Client: What is the starting design, and how does it sit? It is an antibody Fv against a cupin 2 conserved barrel domain-containing protein from the Parcubacteria group.

Target: MESKEQKIEELKQKGYDPVYVWDAEPNEEDPDHTHPFDTHLIILGGEIEIRMENKSIILQSGNVIDILREKVHYGKAGIQGCRYIVAEKH

Starting design: VH: EVQLQQSGAEIVRSGASVKLSCAASGFTIIYVRVHWVKQRPEQGLEWIGWIVPRTGYTAYAPKFQGKATMTADTSSNTAYLQLSRLTSEDTAVYFCNGTAWDLSDELLDYWGQGTTLTVSS VL: DVLMTQTPLSLPVSLGDQASISCRSSQSLDNGYSGNNLEWYLQKPGQSPKLLIYKFSIRASGVPDRFSGSGSGTDFTLKISRVEAEDLGVYYCFQTYYPTHTFGGGTKLEIK

This is the structural model for those sequences.
């Protein structure tokens, strides 16, 4: 429904800066950590596991997730890797 | 100007260790994946591994496991390659390479100028 | 590790010739989500490599249209429609599909 370009523009209008792409390699991990900013992820392809506290979810193309500042989270790209948009709101 | 600036040439004794650096200017190193590539005199290119500067996550070619250690310091905008237990086989030029995908799905590709390492016996 | 075999090892040409460089992988590069799979680089004497082609056939920014990449599966080709002096150097294919990334052995493009 919404294009990638429309989603990016909406994020920028909501005050997200920067907005960039990350292309995670197969099984690439992001061990438990936090950020001092809010993060919005848009999955463009492949899949990624995001685990927050005691809950884990697998995200695939078109899925989105918000990770609020100071939330401890873990990420792991699937066996095909994962490409996604990262938007930060400071 | 976007650039990866590598540290200067090194001459190091066999058995020692060395740490080579790759500093980004004109962009923040967290936006790229940093690869390290070895090229022995008159030889081809050999992939060592990559590091994700934001997370410290790494992958190494099997040949370089235990030989190479990649790190990054985001506060200094610099990636590092440490080589241990040097032998004559480690005499080479070492390149750093930063890659990123932009929002238009184009691959951005930056190379440092290379650092010559000479291992003396 | 995926073996990347380039042929020929040396390719003598006259300026203006068409040149064709082959790269063969020991395993298929086709089976993934569309990350980087197969790239071509040119390294001129005394310089760092420069990206020419990514995703099998897409020219990097600023690369002249006389360069074209093709292929799929295990067989890949880089073509230069009319060789210019600035094209001389060593060409490498590079696969990033598998966890251990590997370069081909290189093909030296040089004057006859």
């Amino acid at each position: 429904m919404e294009s990638k370009e429309q989603k990016i523009e909406e994020l920028k209008q909501k005050g997200y800066d920067p907005v960039y792409v990350w292309d995670a390699e197969p099984n690439e991990e992001d061990p438990d950590h936090t950020h001092p900013f809010d993060t919005h992820l848009i999955i463009l392809g492949g899949e990624i596991e995001i685990r927050m506290e005691n809950k884990s979810i697998i995200l695939q193309s078109g899925n989105v997730i918000d990770i609020l500042r100071e939330k401890v989270h873990y990420g792991k790209a699937g066996i095909q890797g994962c490409r996604y948009i990262v938007a930060e709101k400071h | 100007e976007v650039q990866l600036q590598q540290s200067g040439a090194e001459i190091v004794r066999s058995g020692a260790s060395v740490k080579l650096s790759c500093a980004a200017s004109g962009f923040t190193i967290i936006y790229v994946r940093v690869h390290w590539v070895k090229q022995r005199p008159e030889q081809g290119l050999e992939w060592i591994g990559w590091i994700v500067p934001r997370t410290g996550y790494t992958a190494y070619a099997p040949k370089f496991q235990g030989k190479a250690t990649m790190t990054a310091d985001t506060s200094s905008n610099t990636a590092y390659l440490q080589l241990s237990r040097l032998t004559s086989e480690d005499t080479a030029v070492y390149f750093c390479n930063g890659t990123a995908w932009d929002l238009s799905d184009e691959l951005l590709d930056y190379w440092g100028q290379g650092t010559t390492l000479t291992v003396s016996s | 590790d995926v073996l990347m075999t380039q042929t020929p090892l040396s390719l003598p040409v006259s300026l203006g010739d068409q040149a064709s460089i082959s790269c063969r992988s020991s395993q298929s590069l086709d089976n993934g989500y569309s990350g980087n799979n197969l790239e071509w680089y040119l390294q001129k004497p005394g310089q760092s490599p420069k990206l020419l082609i990514y995703k099998f056939s897409i020219r990097a920014s600023g690369v002249p249209d006389r360069f074209s990449g093709s292929g799929s599966g295990t067989d890949f080709t880089l073509k230069i429609s009319r060789v210019e002096a600035e094209d001389l150097g060593v060409y490498y294919c590079f696969q990033t599909y598998y966890p251990t990334h590997t370069f081909g052995g290189g093909t030296k493009l040089e004057i006859k």

Consultant: All structures and binding effects here come from computational prediction, not measurement. Numbering is sequential along each chain, with HC for heavy and LC for light.

HC Y31 and V52 rest on the target strand carrying Y20 and W22. Along the acidic stretch that follows, HC R33 pairs with target E28 and HC R54 with D30, while HC W50 and LC H101 meet E25. From CDR-H3, HC W101 covers target V21, D23 and R83, and HC L103 reaches the helix bearing K4 and I8. LC Y33 touches target G45.

Client: What does HC Y57W do in the first round?

Consultant: It ranks far lower. This CDR-H2 tyrosine lies against target E28 and E29 and hydrogen-bonds to the N27 backbone. Tryptophan keeps the packing but loses the bond, and its bulk may also fit poorly.

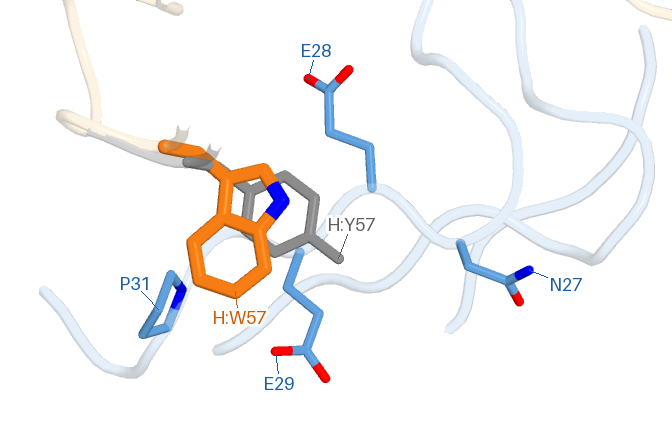
HC Y57W beside target N27, E28, E29 and P31, with the old side chain gray, the new one orange and target residues blue. Only one of the repeated predictions is pictured each time, with dashes for its possible hydrogen bonds; the text goes by what most predictions agree on, which may be fewer bonds.

Client: And HC Y57H?

Consultant: Computed binding goes down. Histidine bonds to the target E29 backbone and shifts toward D30 and P31, which apparently does not replace the tyrosine's contacts.

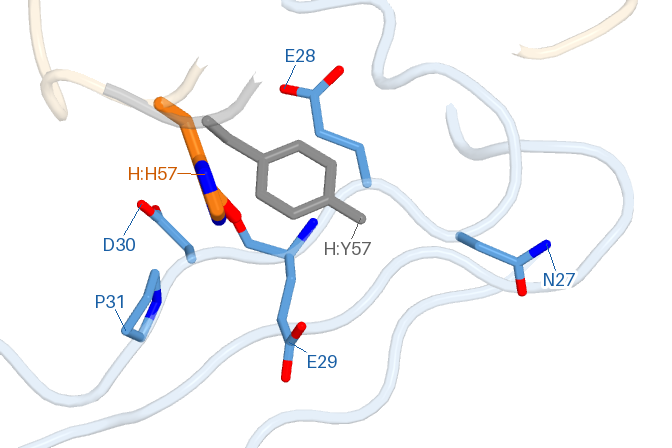
HC Y57H with target N27 through P31.

Client: What about HC R54Y with LC Y33S?

Consultant: The pair comes out far behind in the prediction. Arginine's salt bridge to target D30 and the ring against G45 are both removed, and no reliable binding arrangement emerges. Either edit could be responsible.

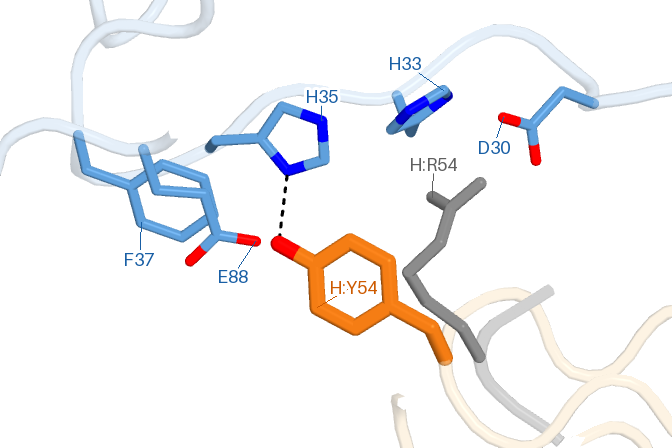
HC R54Y with target D30, H33, H35, F37 and E88.

Client: How does LC Y33I fare?

Consultant: It is inferior by the score. In CDR-L1, isoleucine gives up the contact with target G45 and only grazes Q80. A flat ring probably suits the exposed backbone of glycine better than a branched side chain.

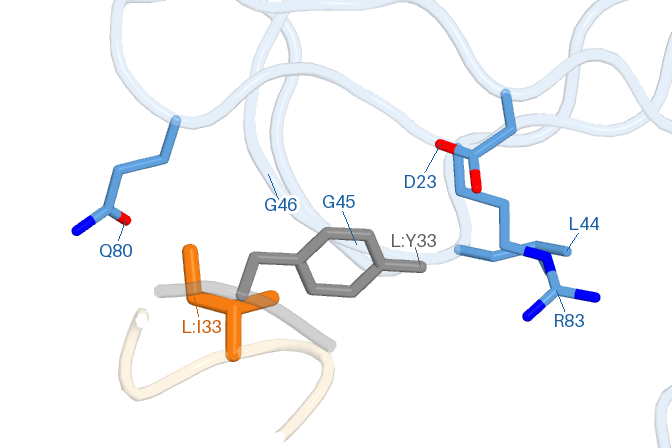
LC Y33I with target residues including G45, G46 and Q80.

Client: What follows from HC V32W?

Consultant: Computed binding falls sharply. The CDR-H1 valine only brushes target W22, yet with tryptophan the complex cannot be placed with confidence. The large ring may disturb the loop holding HC Y31 and R33.

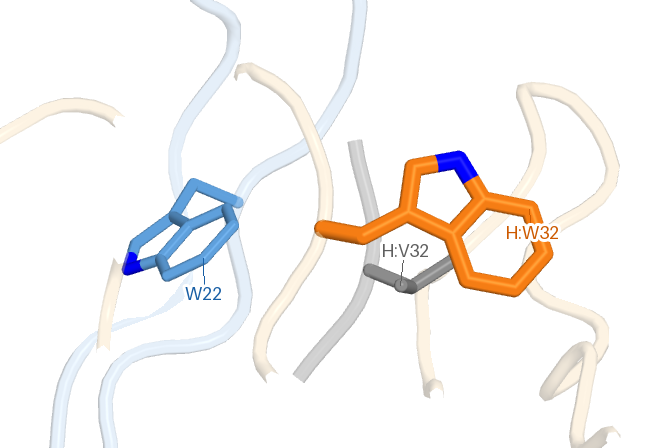
HC V32W with target W22.

Client: And HC Y57V together with HC D105G?

Consultant: That combination ranks lower. Valine makes only glancing contact with target E29 and P31, and glycine drops the aspartate's salt bridges to target K4 and R83. HC T55 also leaves target D30. This round cannot divide the cost between the edits.

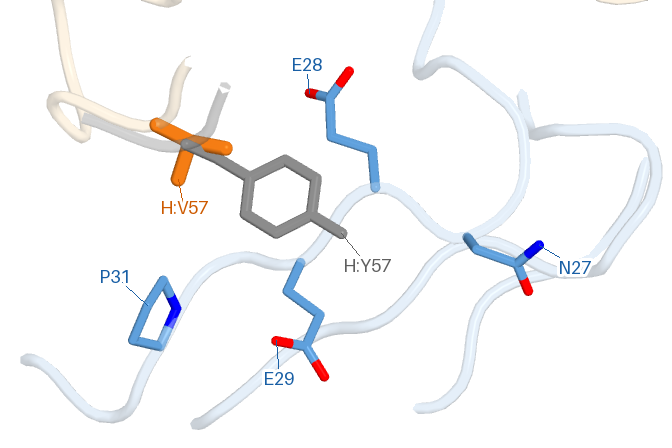
HC Y57V with target N27, E28, E29 and P31.

Client: What happens with HC W101D?

Consultant: It is expected to reduce affinity greatly. Tryptophan spreads over target V21, D23 and R83 and hydrogen-bonds to D23, whereas the aspartate variant has no dependable placement. It likely loses that broad cover while bringing negative charge near D23.

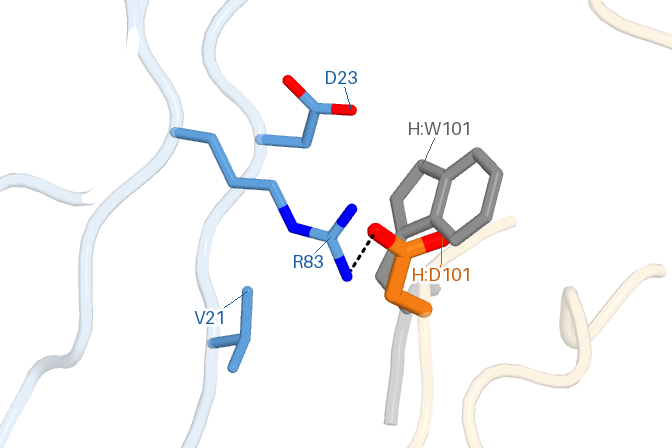
HC W101D with target V21, D23 and R83.

Client: How about HC I30E?

Consultant: It comes out behind in the prediction. Both side chains hardly reach target W22, and LC N31 even gains a backbone hydrogen bond with target Q80. The contacts do not explain the drop.

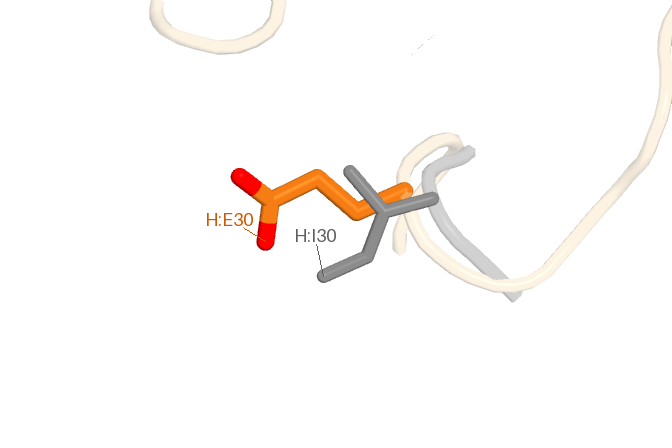
HC I30E, with no target residue close enough to draw.

Client: And LC H101N?

Consultant: It is far inferior by the score. The CDR-L3 histidine hydrogen-bonds to target E25, and with asparagine the docking becomes uncertain. Asparagine can donate such bonds too, so histidine's reach or shape probably matters.

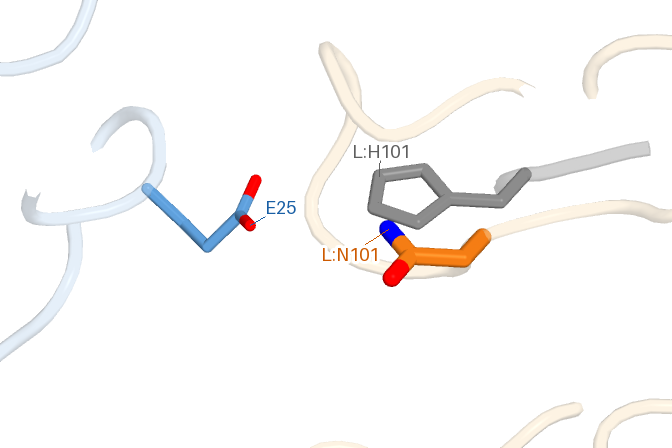
LC H101N with target E25.

Client: What does LC N31R give?

Consultant: Computed binding goes up, and this becomes the current lead. Asparagine only skims target Q80, while the longer arginine hydrogen-bonds to its backbone. Nearby, LC Y33 gains a bond to the target C82 backbone, suggesting that CDR-L1 as a whole seats better.

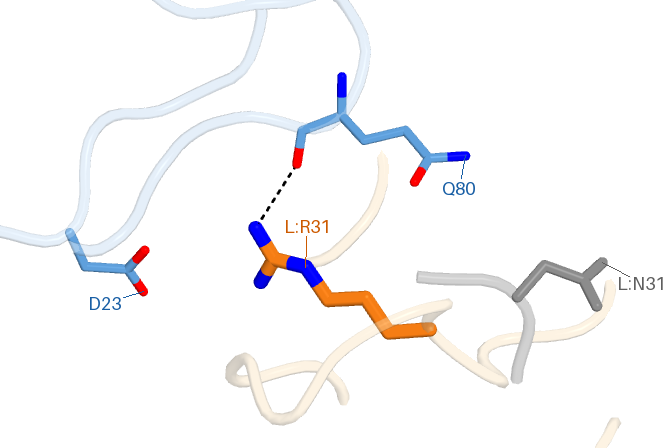
LC N31R with target D23 and Q80, the old binder overlaid on the new pose.

Client: What about HC L103R on that lead?

Consultant: It ranks much lower. Leucine nestles among target I8, V19 and Y20, and its backbone bonds to K4. Of those, arginine keeps only I8, and it lands beside the positive target K12. Lost hydrophobic packing and repulsion plausibly outweigh the extra packing of HC D105 on target K4.

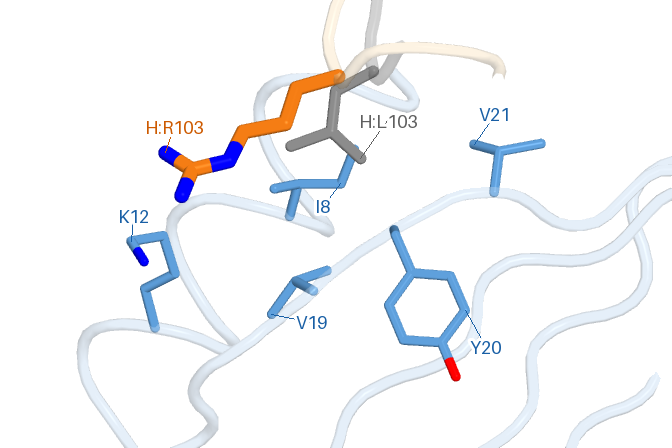
HC L103R with target I8, K12, V19, Y20 and V21.

Client: And HC L103R combined with LC Y33H?

Consultant: They come out far behind in the prediction, with no trustworthy arrangement. The leucine is gone, as is the tyrosine that now covers target G45, G46, G81 and R83. Since HC L103R alone does so poorly, this says little about histidine.

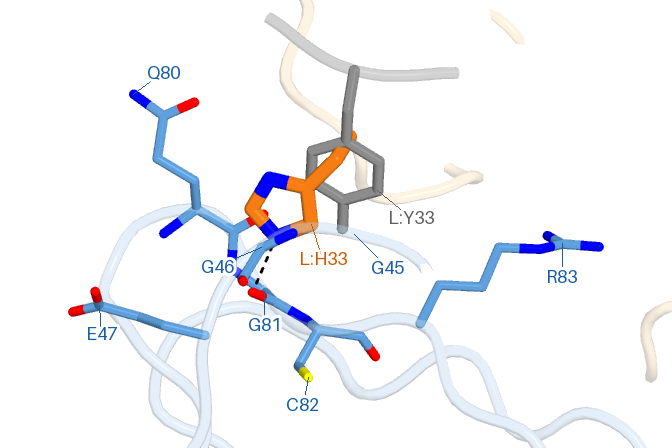
LC Y33H with target G45 through E47 and Q80 through R83.

Client: How does LC Y33W do?

Consultant: It is expected to enhance affinity and joins LC N31R in the current lead. Tryptophan lies across target G45, G46, C82 and R83, and the hydrogen bond moves from the C82 backbone to that of Q80. The wider ring seems to suit this glycine-rich surface. Elsewhere, HC L103 picks up target V21 and HC Y31 loses P18.

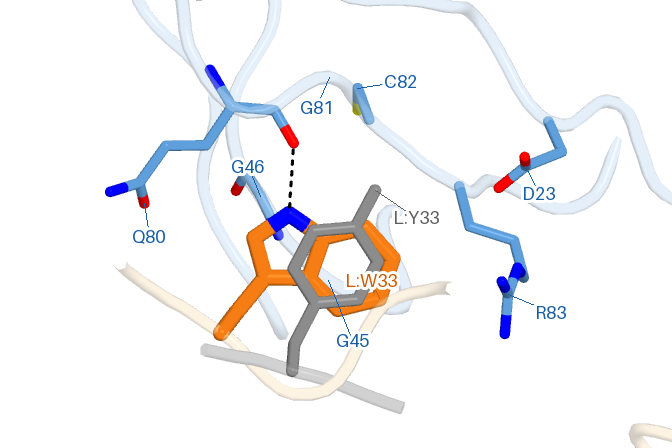
LC Y33W with target residues including G45, G46, Q80, C82 and R83.

Client: What about HC W50K?

Consultant: Computed binding goes down steeply. The CDR-H2 tryptophan rests on target E25 and E28. Lysine forms a salt bridge with E25 but loses E28, and LC R31 gains a bridge to target D23 as other contacts shift. The ring's shape appears to be worth more than these charge pairs.

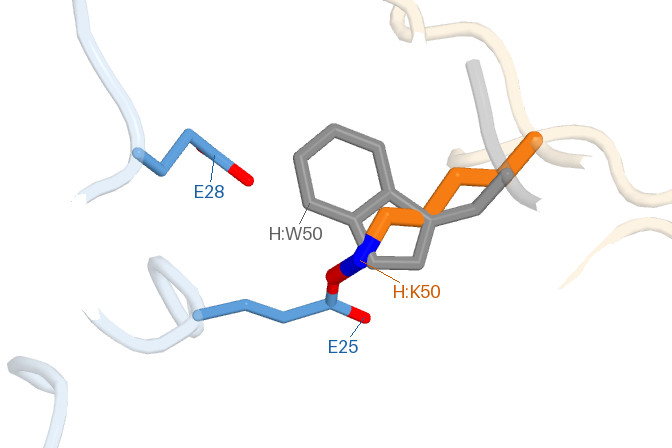
HC W50K with target E25 and E28.

Client: And LC T96S?

Consultant: It ranks about level, so the current lead stays. Either residue in this CDR-L3 position scarcely meets target E25, so the lost methyl group probably contributes little.

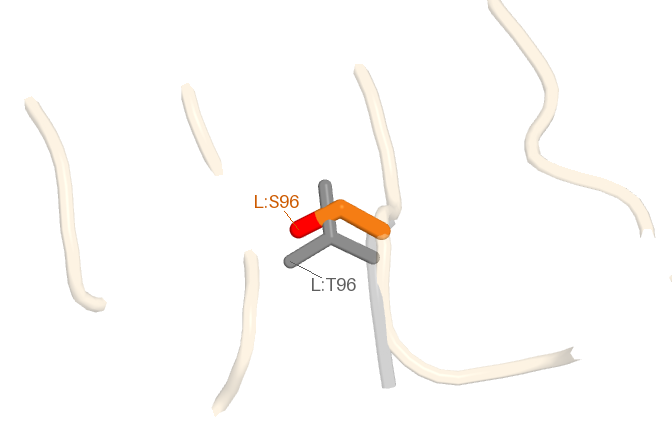
LC T96S, with no target residue near enough to show.

Client: What of HC Y57V with HC W101Y?

Consultant: The pair is superior by the score, and both edits enter the current lead. Valine trades packing on target E28 and E29 for light contact with E29 and P31. Tyrosine keeps the tryptophan's contacts with target D23 and R83 but not V21, and LC R31 gains packing on target Q80.

The old residues' hydrogen bonds to target N27 and D23 are already absent in the preceding lead, which may make them cheaper to replace. Still, the contacts do not clearly explain the gain, and neither edit can be credited alone.

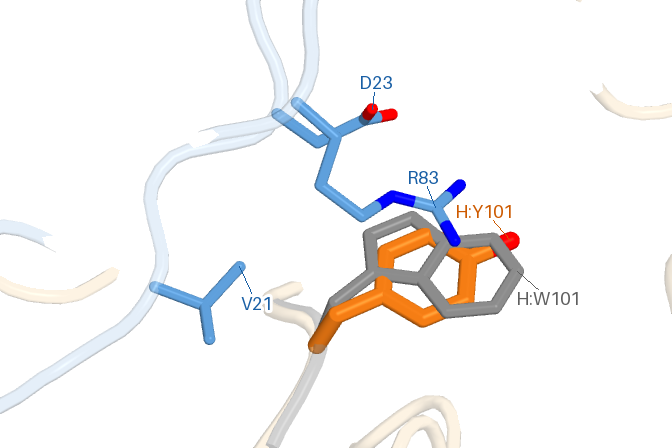
HC W101Y with target V21, D23 and R83.

Client: And LC S34D?

Consultant: Computed binding is essentially unchanged, and the edit is not kept. The CDR-L1 serine has no consistent target contact, while aspartate forms a salt bridge with target R83. The cost of shedding water from both charges may cancel the benefit.

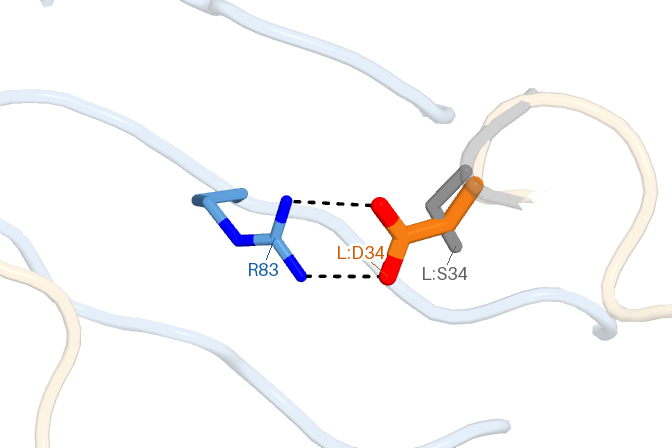
LC S34D with target R83.

Client: Which design is best overall?

Consultant: The one carrying HC Y57V, HC W101Y, LC N31R and LC Y33W. It ranks far higher than the start, and its interface is predicted with confidence.

Final design: VH: EVQLQQSGAEIVRSGASVKLSCAASGFTIIYVRVHWVKQRPEQGLEWIGWIVPRTGVTAYAPKFQGKATMTADTSSNTAYLQLSRLTSEDTAVYFCNGTAYDLSDELLDYWGQGTTLTVSS VL: DVLMTQTPLSLPVSLGDQASISCRSSQSLDRGWSGNNLEWYLQKPGQSPKLLIYKFSIRASGVPDRFSGSGSGTDFTLKISRVEAEDLGVYYCFQTYYPTHTFGGGTKLEIK

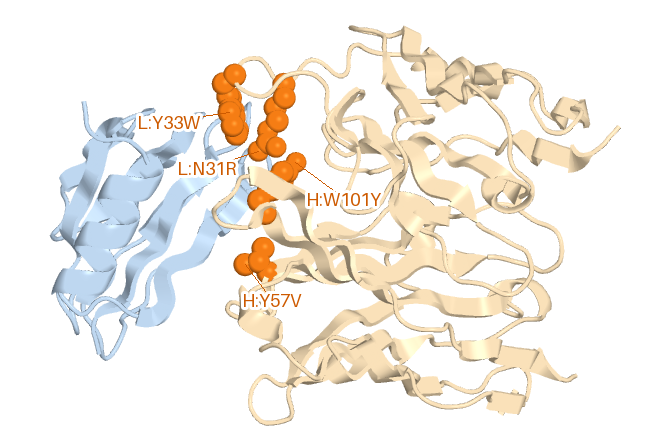
The whole final complex, with the target pale blue, the binder pale orange and side chains that differ from the start as orange spheres.

Client: So what does this target want from a binder?

Consultant: The predictions favor aromatic rings on broad surfaces: LC W33 over target G45 and G46, HC W50 on target E25, and a ring at HC 101 across target D23 and R83. They favor leucine at HC 103 among target I8, V19 and Y20, histidine at LC 101 for target E25, and arginine at LC 31 reaching target Q80.

The best design also keeps HC Y31 and V52 on target Y20 and W22, HC R33 and R54 against the acidic stretch, and HC D105 paired with target K4, though none is tested alone. At HC 57, tyrosine ranks above tryptophan and histidine, and valine comes out ahead only alongside HC W101Y.

The predictions argue against bulk at HC 32, isoleucine at LC 33, and the charged replacements tried at HC 30, 50, 101 and 103. An added salt bridge does not by itself raise predicted affinity, and it is a poor trade for a well-seated ring.